The starting design was a 91-residue minibinder set against a mostly helical face of a dithiol-disulfide isomerase, or possibly one domain of it. All structures and binding effects here were computed, not measured, and may be mistaken.

Target sequence: MIEIYLFVNPLGEYCFEMEQQLLQFIEEEYGTPSKEKMQFRFLPLVNLQTIGDVMQQKGISQNNLEERNHLFSMTYSAALDCKAAQFQGKKKGRRFLIKLQEAVGCNDIPYSQELAESIFEEIGGDLNMFKEDRQSDFVKEVFFSDQKIAREMGITKHPSAVVYNYACDRDFGVLVEVKGTSSLWRITELCKTTDNSYQVFNGEHLHTNDSQFHSRTSHLHLLSN

Starting design: MEESVSPSDPEYQKLLKNLEQALMIAKIIAIDLGKDDAFEEVEDDFEDFKDDEDSSIESIRAIFKKLKAFVEKIAKEGGDDFIYNVIVELM

Here is the predicted structure of the unmutated complex.
Amino acid sequence: MIEIYLFVNPLGEYCFEMEQQLLQFIEEEYGTPSKEKMQFRFLPLVNLQTIGDVMQQKGISQNNLEERNHLFSMTYSAALDCKAAQFQGKKKGRRFLIKLQEAVGCNDIPYSQELAESIFEEIGGDLNMFKEDRQSDFVKEVFFSDQKIAREMGITKHPSAVVYNYACDRDFGVLVEVKGTSSLWRITELCKTTDNSYQVFNGEHLHTNDSQFHSRTSHLHLLSN
Amino acid sequence: MEESVSPSDPEYQKLLKNLEQALMIAKIIAIDLGKDDAFEEVEDDFEDFKDDEDSSIESIRAIFKKLKAFVEKIAKEGGDDFIYNVIVELM
């Protein structure tokens, strides 16, 4: 079994593009029934750096308090929507995330809770349950737990991936910050069952953080229940 | 802020919404900085407020002041006073 944790901006164009390319690469390599089972877990990531990076990409001054606060609140609301969608299954959660990112990130449709509702209804979800769940204390607790997981793994940027390959001798997750197509290739190499895949993969953080990753990834494995 | 501001008053509800927004942003930042244990003290006061049916607008202001003190401390550590300035604006 292979687990891929993806830390994403639920409203981000770049995260949408990288996620689509990653899913395509995985389908091409692992689309047969005899391949190892893959599990994707999408975690929305929100912090000072991620919001600041979005502001910089949009040409918004870092001193603009109103826009920074708006981006925080909007991204938080979208993250709760994603967690609520995930309560109705991993497939619906993934479809919702991708459609939300496409609408807001790629097509510049303003985020609203009404937009999120229309998307979730379009994919065939239970809209009444979604509306109740996204406002619940439990969904909020799950969101904040995701932020604790990101902090414990040292994740400060999106998109970022942590790959657990339980089909090989690695007993830890490997962090890959997604910077382009080469990063996606690194993720696919980590999904191979050969013990040499780790030794061949020369990511800038793999060897220098090995003991720190070992500790953090073991903790993450326990929290993934 | 006299004794007659009730939970049905738009002023009470606006300040409550502002506090909830400030708490959310502050919690995100506190978790990112590893200060989530220290943040629990502010969060506990807000949970007590939510359970108290006789709570007043002055209780909201008291939690805001406690939150302001907390975020002033973490703003100095992060070198970014964003959340402190947001809280001052929302109070």

The binder's first helix supplied most of the interface. Its M24, I25, I28 and I29 covered a patch around target V46, L48, F72, Y76 and F143, its K27 and I31 leaned on target F144, and its Q21 hydrogen-bonded to target N69 and S73. From the fourth helix, F82, N85 and V86 met the surface around target L65 and N69. Binder D36 and D80 formed salt bridges with target R151 and R68, respectively. This design was the first baseline, the best design so far, on which binder swaps were made and judged.

In trial 1, carrying M24L, I29L, D36N and F82Y, the binder formed a far weaker predicted interaction than the baseline. L24 shifted from target S73 toward F144, L29 stayed on target L48, and uncharged N36 lost the salt bridge to target R151. Y82 gained a hydrogen bond to target N69 but left F72. No single swap could be blamed, and the set was dropped.

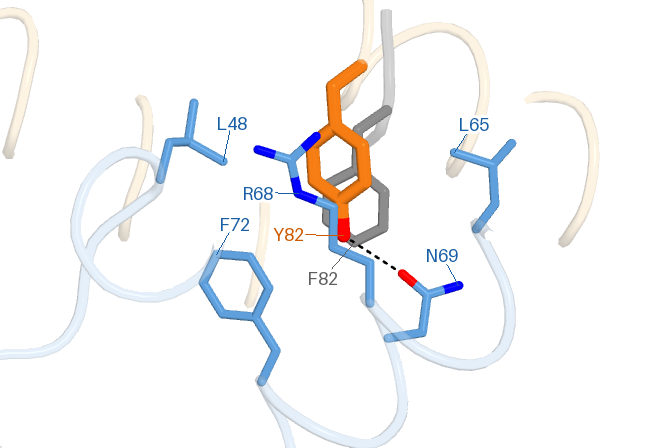
F82Y beside target L48, L65, R68, N69 and F72, with the old side chain gray, the new one orange and target residues blue. Dashes in these pictures mark polar contacts in a single prediction; the text goes by what most predictions agree on, which may be fewer bonds.

Trial 2 introduced M1H, and the binder was predicted to bind much as before. Neither side chain at this loop position held a steady contact with the target. Elsewhere, binder I25 reached target N69 and binder D80 lost its salt bridge. The baseline stood.

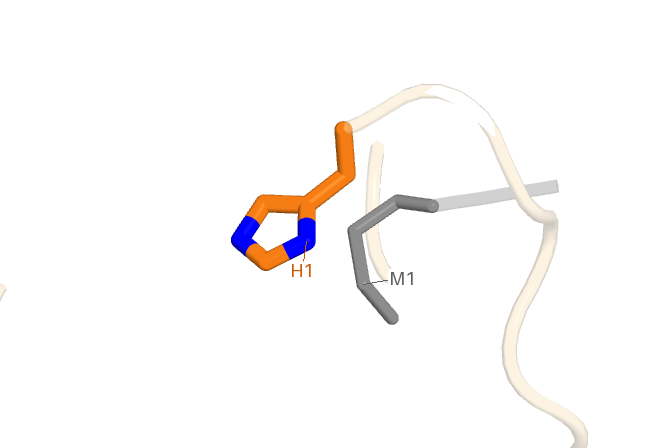
M1H, with no target residue near enough to draw.

For trial 3, M24H, K27E, D36N and D80Y, the predicted verdict was far worse. The swaps replaced side chains resting on target Y76 and F144 and removed the charges paired with target R151 and R68. The variant could not be placed reliably, so its contacts offered no explanation, and it was discarded.

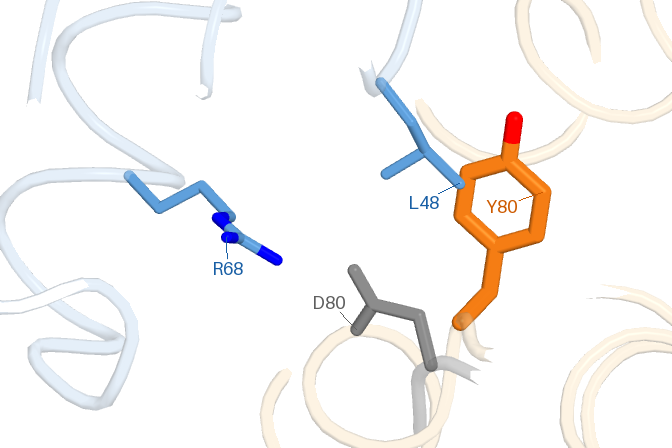
D80Y near target L48 and R68, with the variant laid onto the baseline's pose.

With M24Q, I28L, I31L and K50H in trial 4, the modelled interaction was far weaker than the baseline's. Q24 kept target Y76 but lost S73, L28 traded target V46 for Y76 and F144, and L31 left target F144. Binder position 50 hardly engaged either way. Leucine branches differently from isoleucine, so shape may have mattered, though the polar residue at 24 could also have been responsible. None was kept.

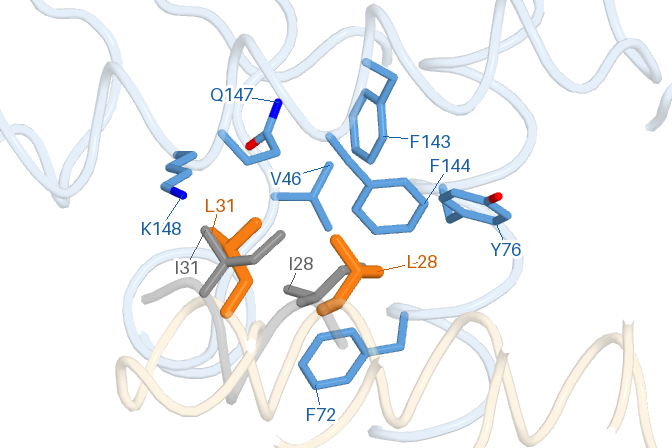
I28L and I31L among target V46, F72, Y76, F143, F144, Q147 and K148.

Trial 5 made F82Y alone, and the binder was now predicted to bind more readily. The ring kept its packing on target L48, L65, R68 and F72, while the added hydroxyl allowed a hydrogen bond to target N69. That apparently outweighed the loss of binder Q21's bond to the same residue and binder D80's salt bridge. This became the baseline, and it suggested that trial 1 had suffered from the accompanying swaps.

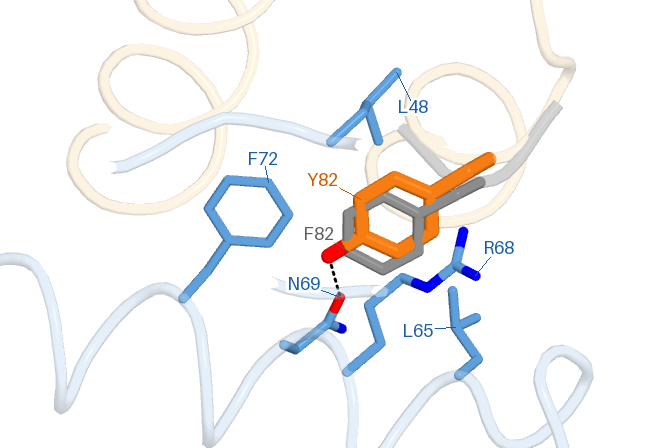
F82Y against target L48, L65, R68, N69 and F72.

In a word, the prediction for E89L in trial 6 was neutral. Glutamate and leucine both rested on target L65, so a more hydrophobic side chain seemed to add little there. The baseline kept E89.

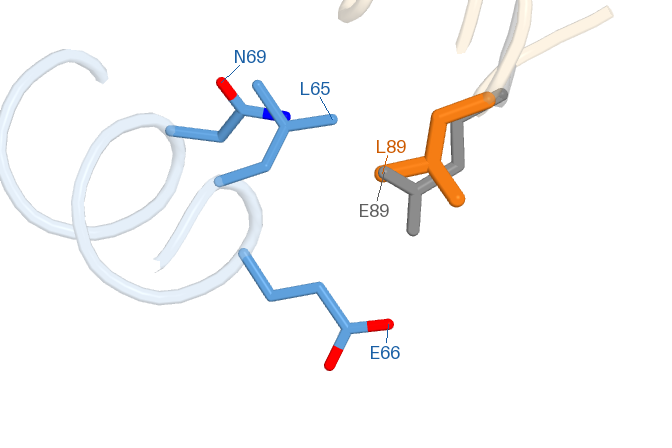
E89L beside target L65, E66 and N69.

Carrying E89Q in trial 7, the binder formed a computed interaction that roughly matched the baseline's. Glutamine stayed on target L65 and added a hydrogen bond to target N69, perhaps one that merely replaced a bond to water. It was not adopted.

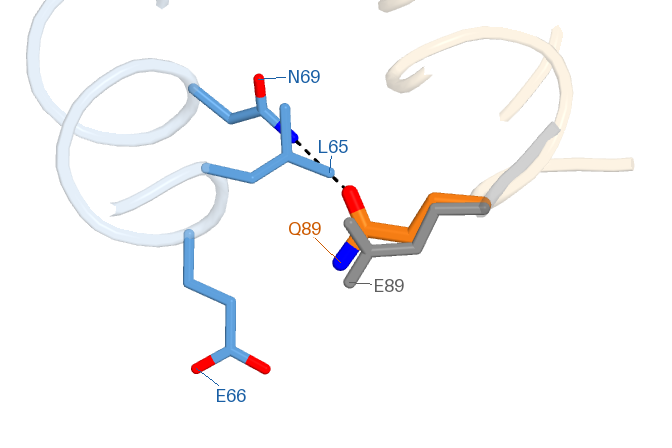
E89Q beside target L65, E66 and N69.

Trial 8 combined M24N, I28L, I29F and Y82V, and the binder was expected to bind far less readily. N24 hydrogen-bonded to target Y76 and F29 remained on target L48, but L28 slipped off target V46 and F143. Small V82 retained only target R68 from the tyrosine's broad footprint. Poorer packing from both helices was a plausible cause, and the baseline stayed.

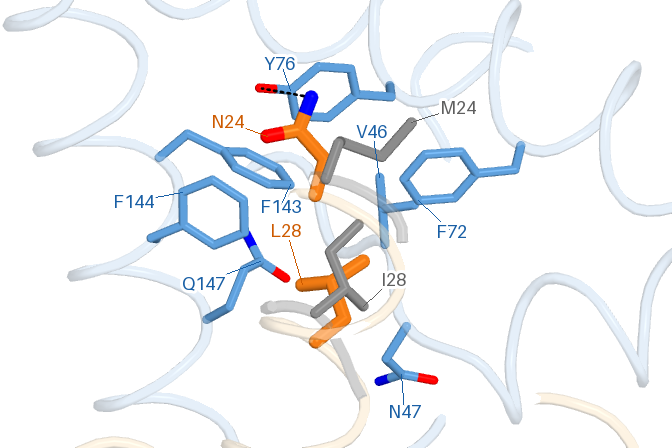
I28L and M24N among target V46, N47, F72, Y76, F143, F144 and Q147.

The prediction for trial 9, with M24L, I28T, D32M and K50R, came down to one word: worse. L24 lay against target F72, Y76 and F144, M32 settled onto target N47 and R151, and R50 found no steady partner. The smaller, polar T28 lost target V46 and F143, while binder Y82 lost target F72 and its bond to N69. Those losses may have outweighed the new packing, and the swaps were set aside.

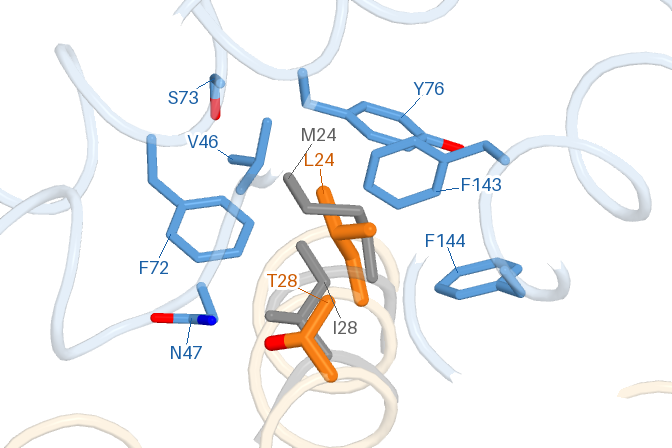
I28T and M24L among target V46, N47, F72, S73, Y76, F143 and F144.

With M24R, K27R, D36N and Y82F in trial 10, the predicted interaction was far weaker than the baseline's. The swaps put a charge where methionine had met target Y76, neutralized the partner of target K148 and R151, and removed the hydroxyl near target N69. No dependable pose emerged to distinguish these possible causes, and nothing was carried forward.

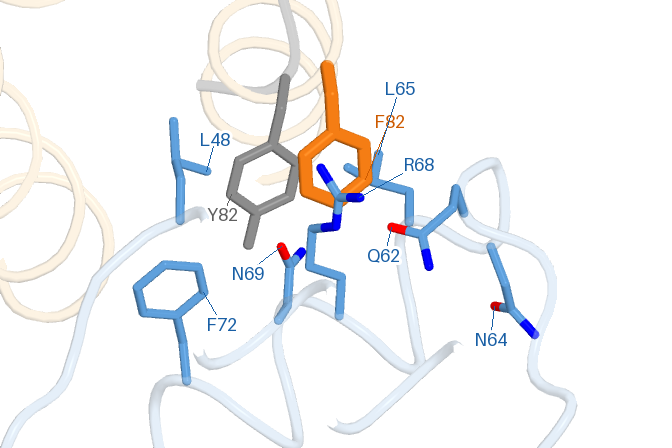
Y82F near target L48, L65, R68, N69 and F72, with the variant laid onto the baseline's pose.

Trial 11 brought in M24Q, K27Y, I29L and I31E, and the binder was predicted to bind far less readily. Its placement was too uncertain to read contacts from. Polar side chains at binder 24 and 31 may have suited target Y76 and F144 poorly, but that remained an inference. The baseline was unchanged.

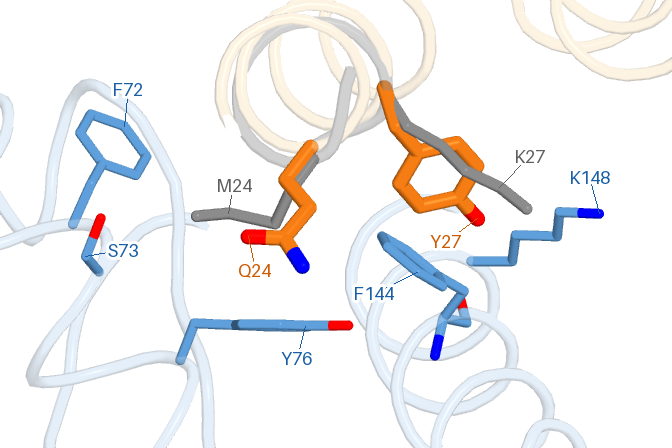
M24Q and K27Y near target F72, S73, Y76, F144 and K148, with the variant laid onto the baseline's pose.

For trial 12, Q21N, D36E, Y82L and N85K, the computed verdict was neutral. N21 lost the hydrogen bond to target S73, E36 lost the salt bridges to target K148 and R151, and L82 kept only target L48 and R68. K85 stayed on target L65. Binder V86's backbone and L90 made new contacts with target N69, but these did not clearly explain why so much loss was tolerated. The set was not adopted.

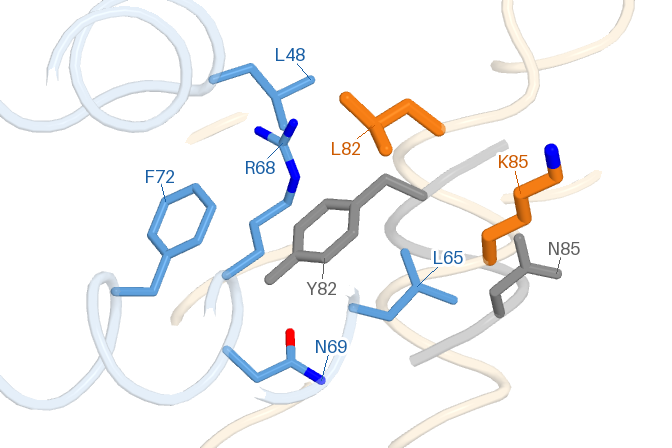
Y82L and N85K beside target L48, L65, R68, N69 and F72.

Carrying Q21M, K27L, D36E and E89G in trial 13, the binder formed a weaker modelled interaction than the baseline. M21 exchanged the bond to target S73 for packing on N69, L27 stayed on target F144, and E36 kept a salt bridge only to target R151. Both G89 and binder N85 lost touch with target L65. Since trial 12 had tolerated similar polar losses, uncovering L65 or putting flexible glycine in a helix may have mattered more. The baseline held.

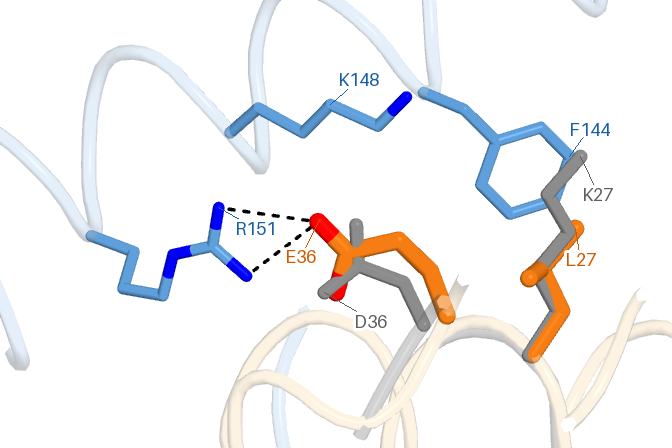
D36E and K27L near target F144, K148 and R151.

Trial 14 made N85Q, and the binder was expected to bind about as before. The longer amide lay on target L65 just as asparagine had and found no new partner, so it was not kept.

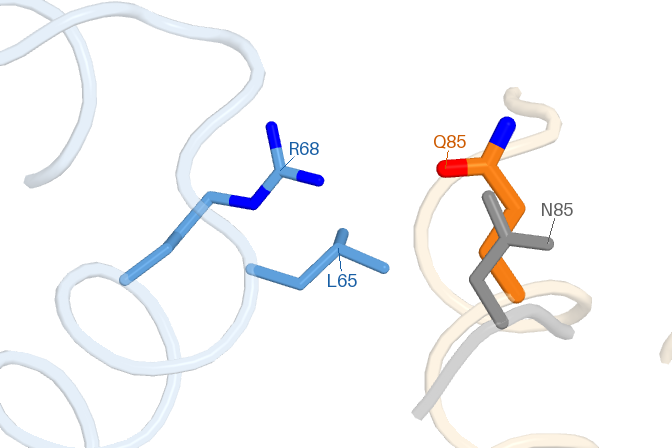
N85Q beside target L65 and R68.

In a word, the prediction for K27R, D32Q, N85K and V86S in trial 15 was better. R27 kept target F144 and gained a salt bridge to target E141, despite the nearby positive charge of target K148. Where D32 had only grazed the surface, Q32 rested on target N47 and hydrogen-bonded to the backbone of target L48. S86 replaced packing on target N69 with a hydrogen bond, and K85 stayed on target L65. New polar pairings around an intact hydrophobic center probably helped, though no swap was isolated. All four entered the baseline.

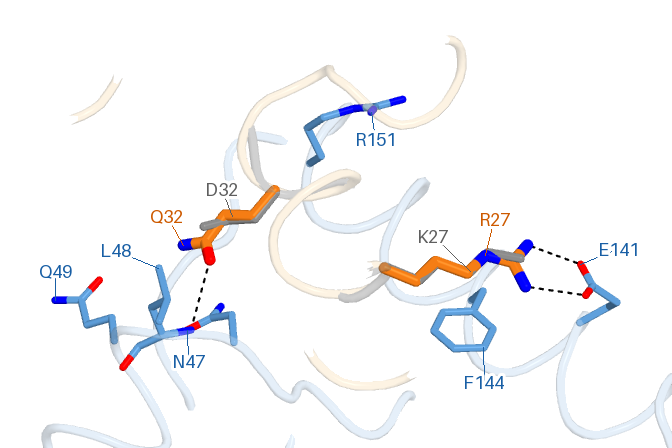
D32Q and K27R among target N47, L48, Q49, E141, F144 and R151.

With I25R alone in trial 16, the predicted interaction was far weaker than the baseline's. Isoleucine had lain against target N69 and F72, whereas arginine hydrogen-bonded to target N69 and S73 and left the aromatic ring. Binder Q21 also lost its bond to the backbone of target N69. The new bonds apparently could not repay the lost packing and the cost of a charge beside the hydrophobic patch. I25 stayed.

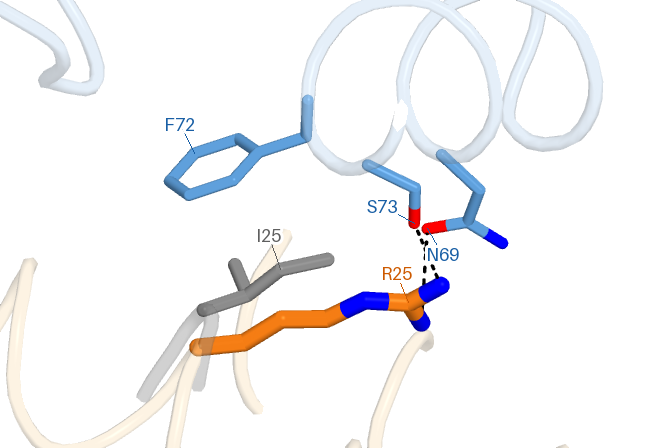
I25R beside target N69, F72 and S73.

The best design was that of trial 15, which carried K27R, D32Q, F82Y, N85K and V86S and was predicted to bind far better than the start.

Final design: MEESVSPSDPEYQKLLKNLEQALMIARIIAIQLGKDDAFEEVEDDFEDFKDDEDSSIESIRAIFKKLKAFVEKIAKEGGDDYIYKSIVELM

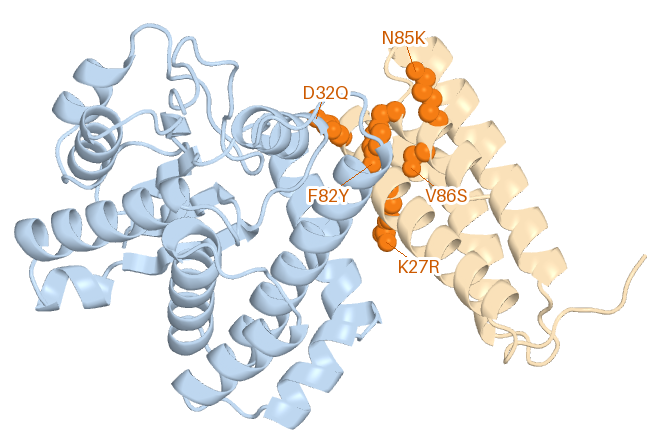
The whole final complex, with the target pale blue, the binder pale orange and side chains that differ from the start as orange spheres.

The predictions favored a hydrophobic first-helix face of M24, I25, I28, I29 and I31 over target V46, L48, F72, Y76, F143 and F144. Every variant that altered this face fared worse, even with conservative swaps. Only position 25 was tested alone, however, and all the other such variants changed M24, so the individual needs of 24, 28, 29 and 31 remained unresolved. At binder 82, tyrosine was preferred to phenylalanine, combining ring packing with a hydrogen bond to target N69, although leucine was tolerated in one combination.

Around that center, the predictions favored polar side chains with partners in reach: binder R27, Q32 and S86, introduced together with K85, met target E141, the L48 backbone and N69. An acidic residue at binder 36 looked the safer choice, since every set containing D36N fell sharply, though its salt bridges were dispensable in one trial. Single swaps at binder 1, 85 and 89 made little difference. The changes to avoid, by these predictions, were charged or polar residues on the hydrophobic face, especially those that gained hydrogen bonds at the expense of packing on target F72.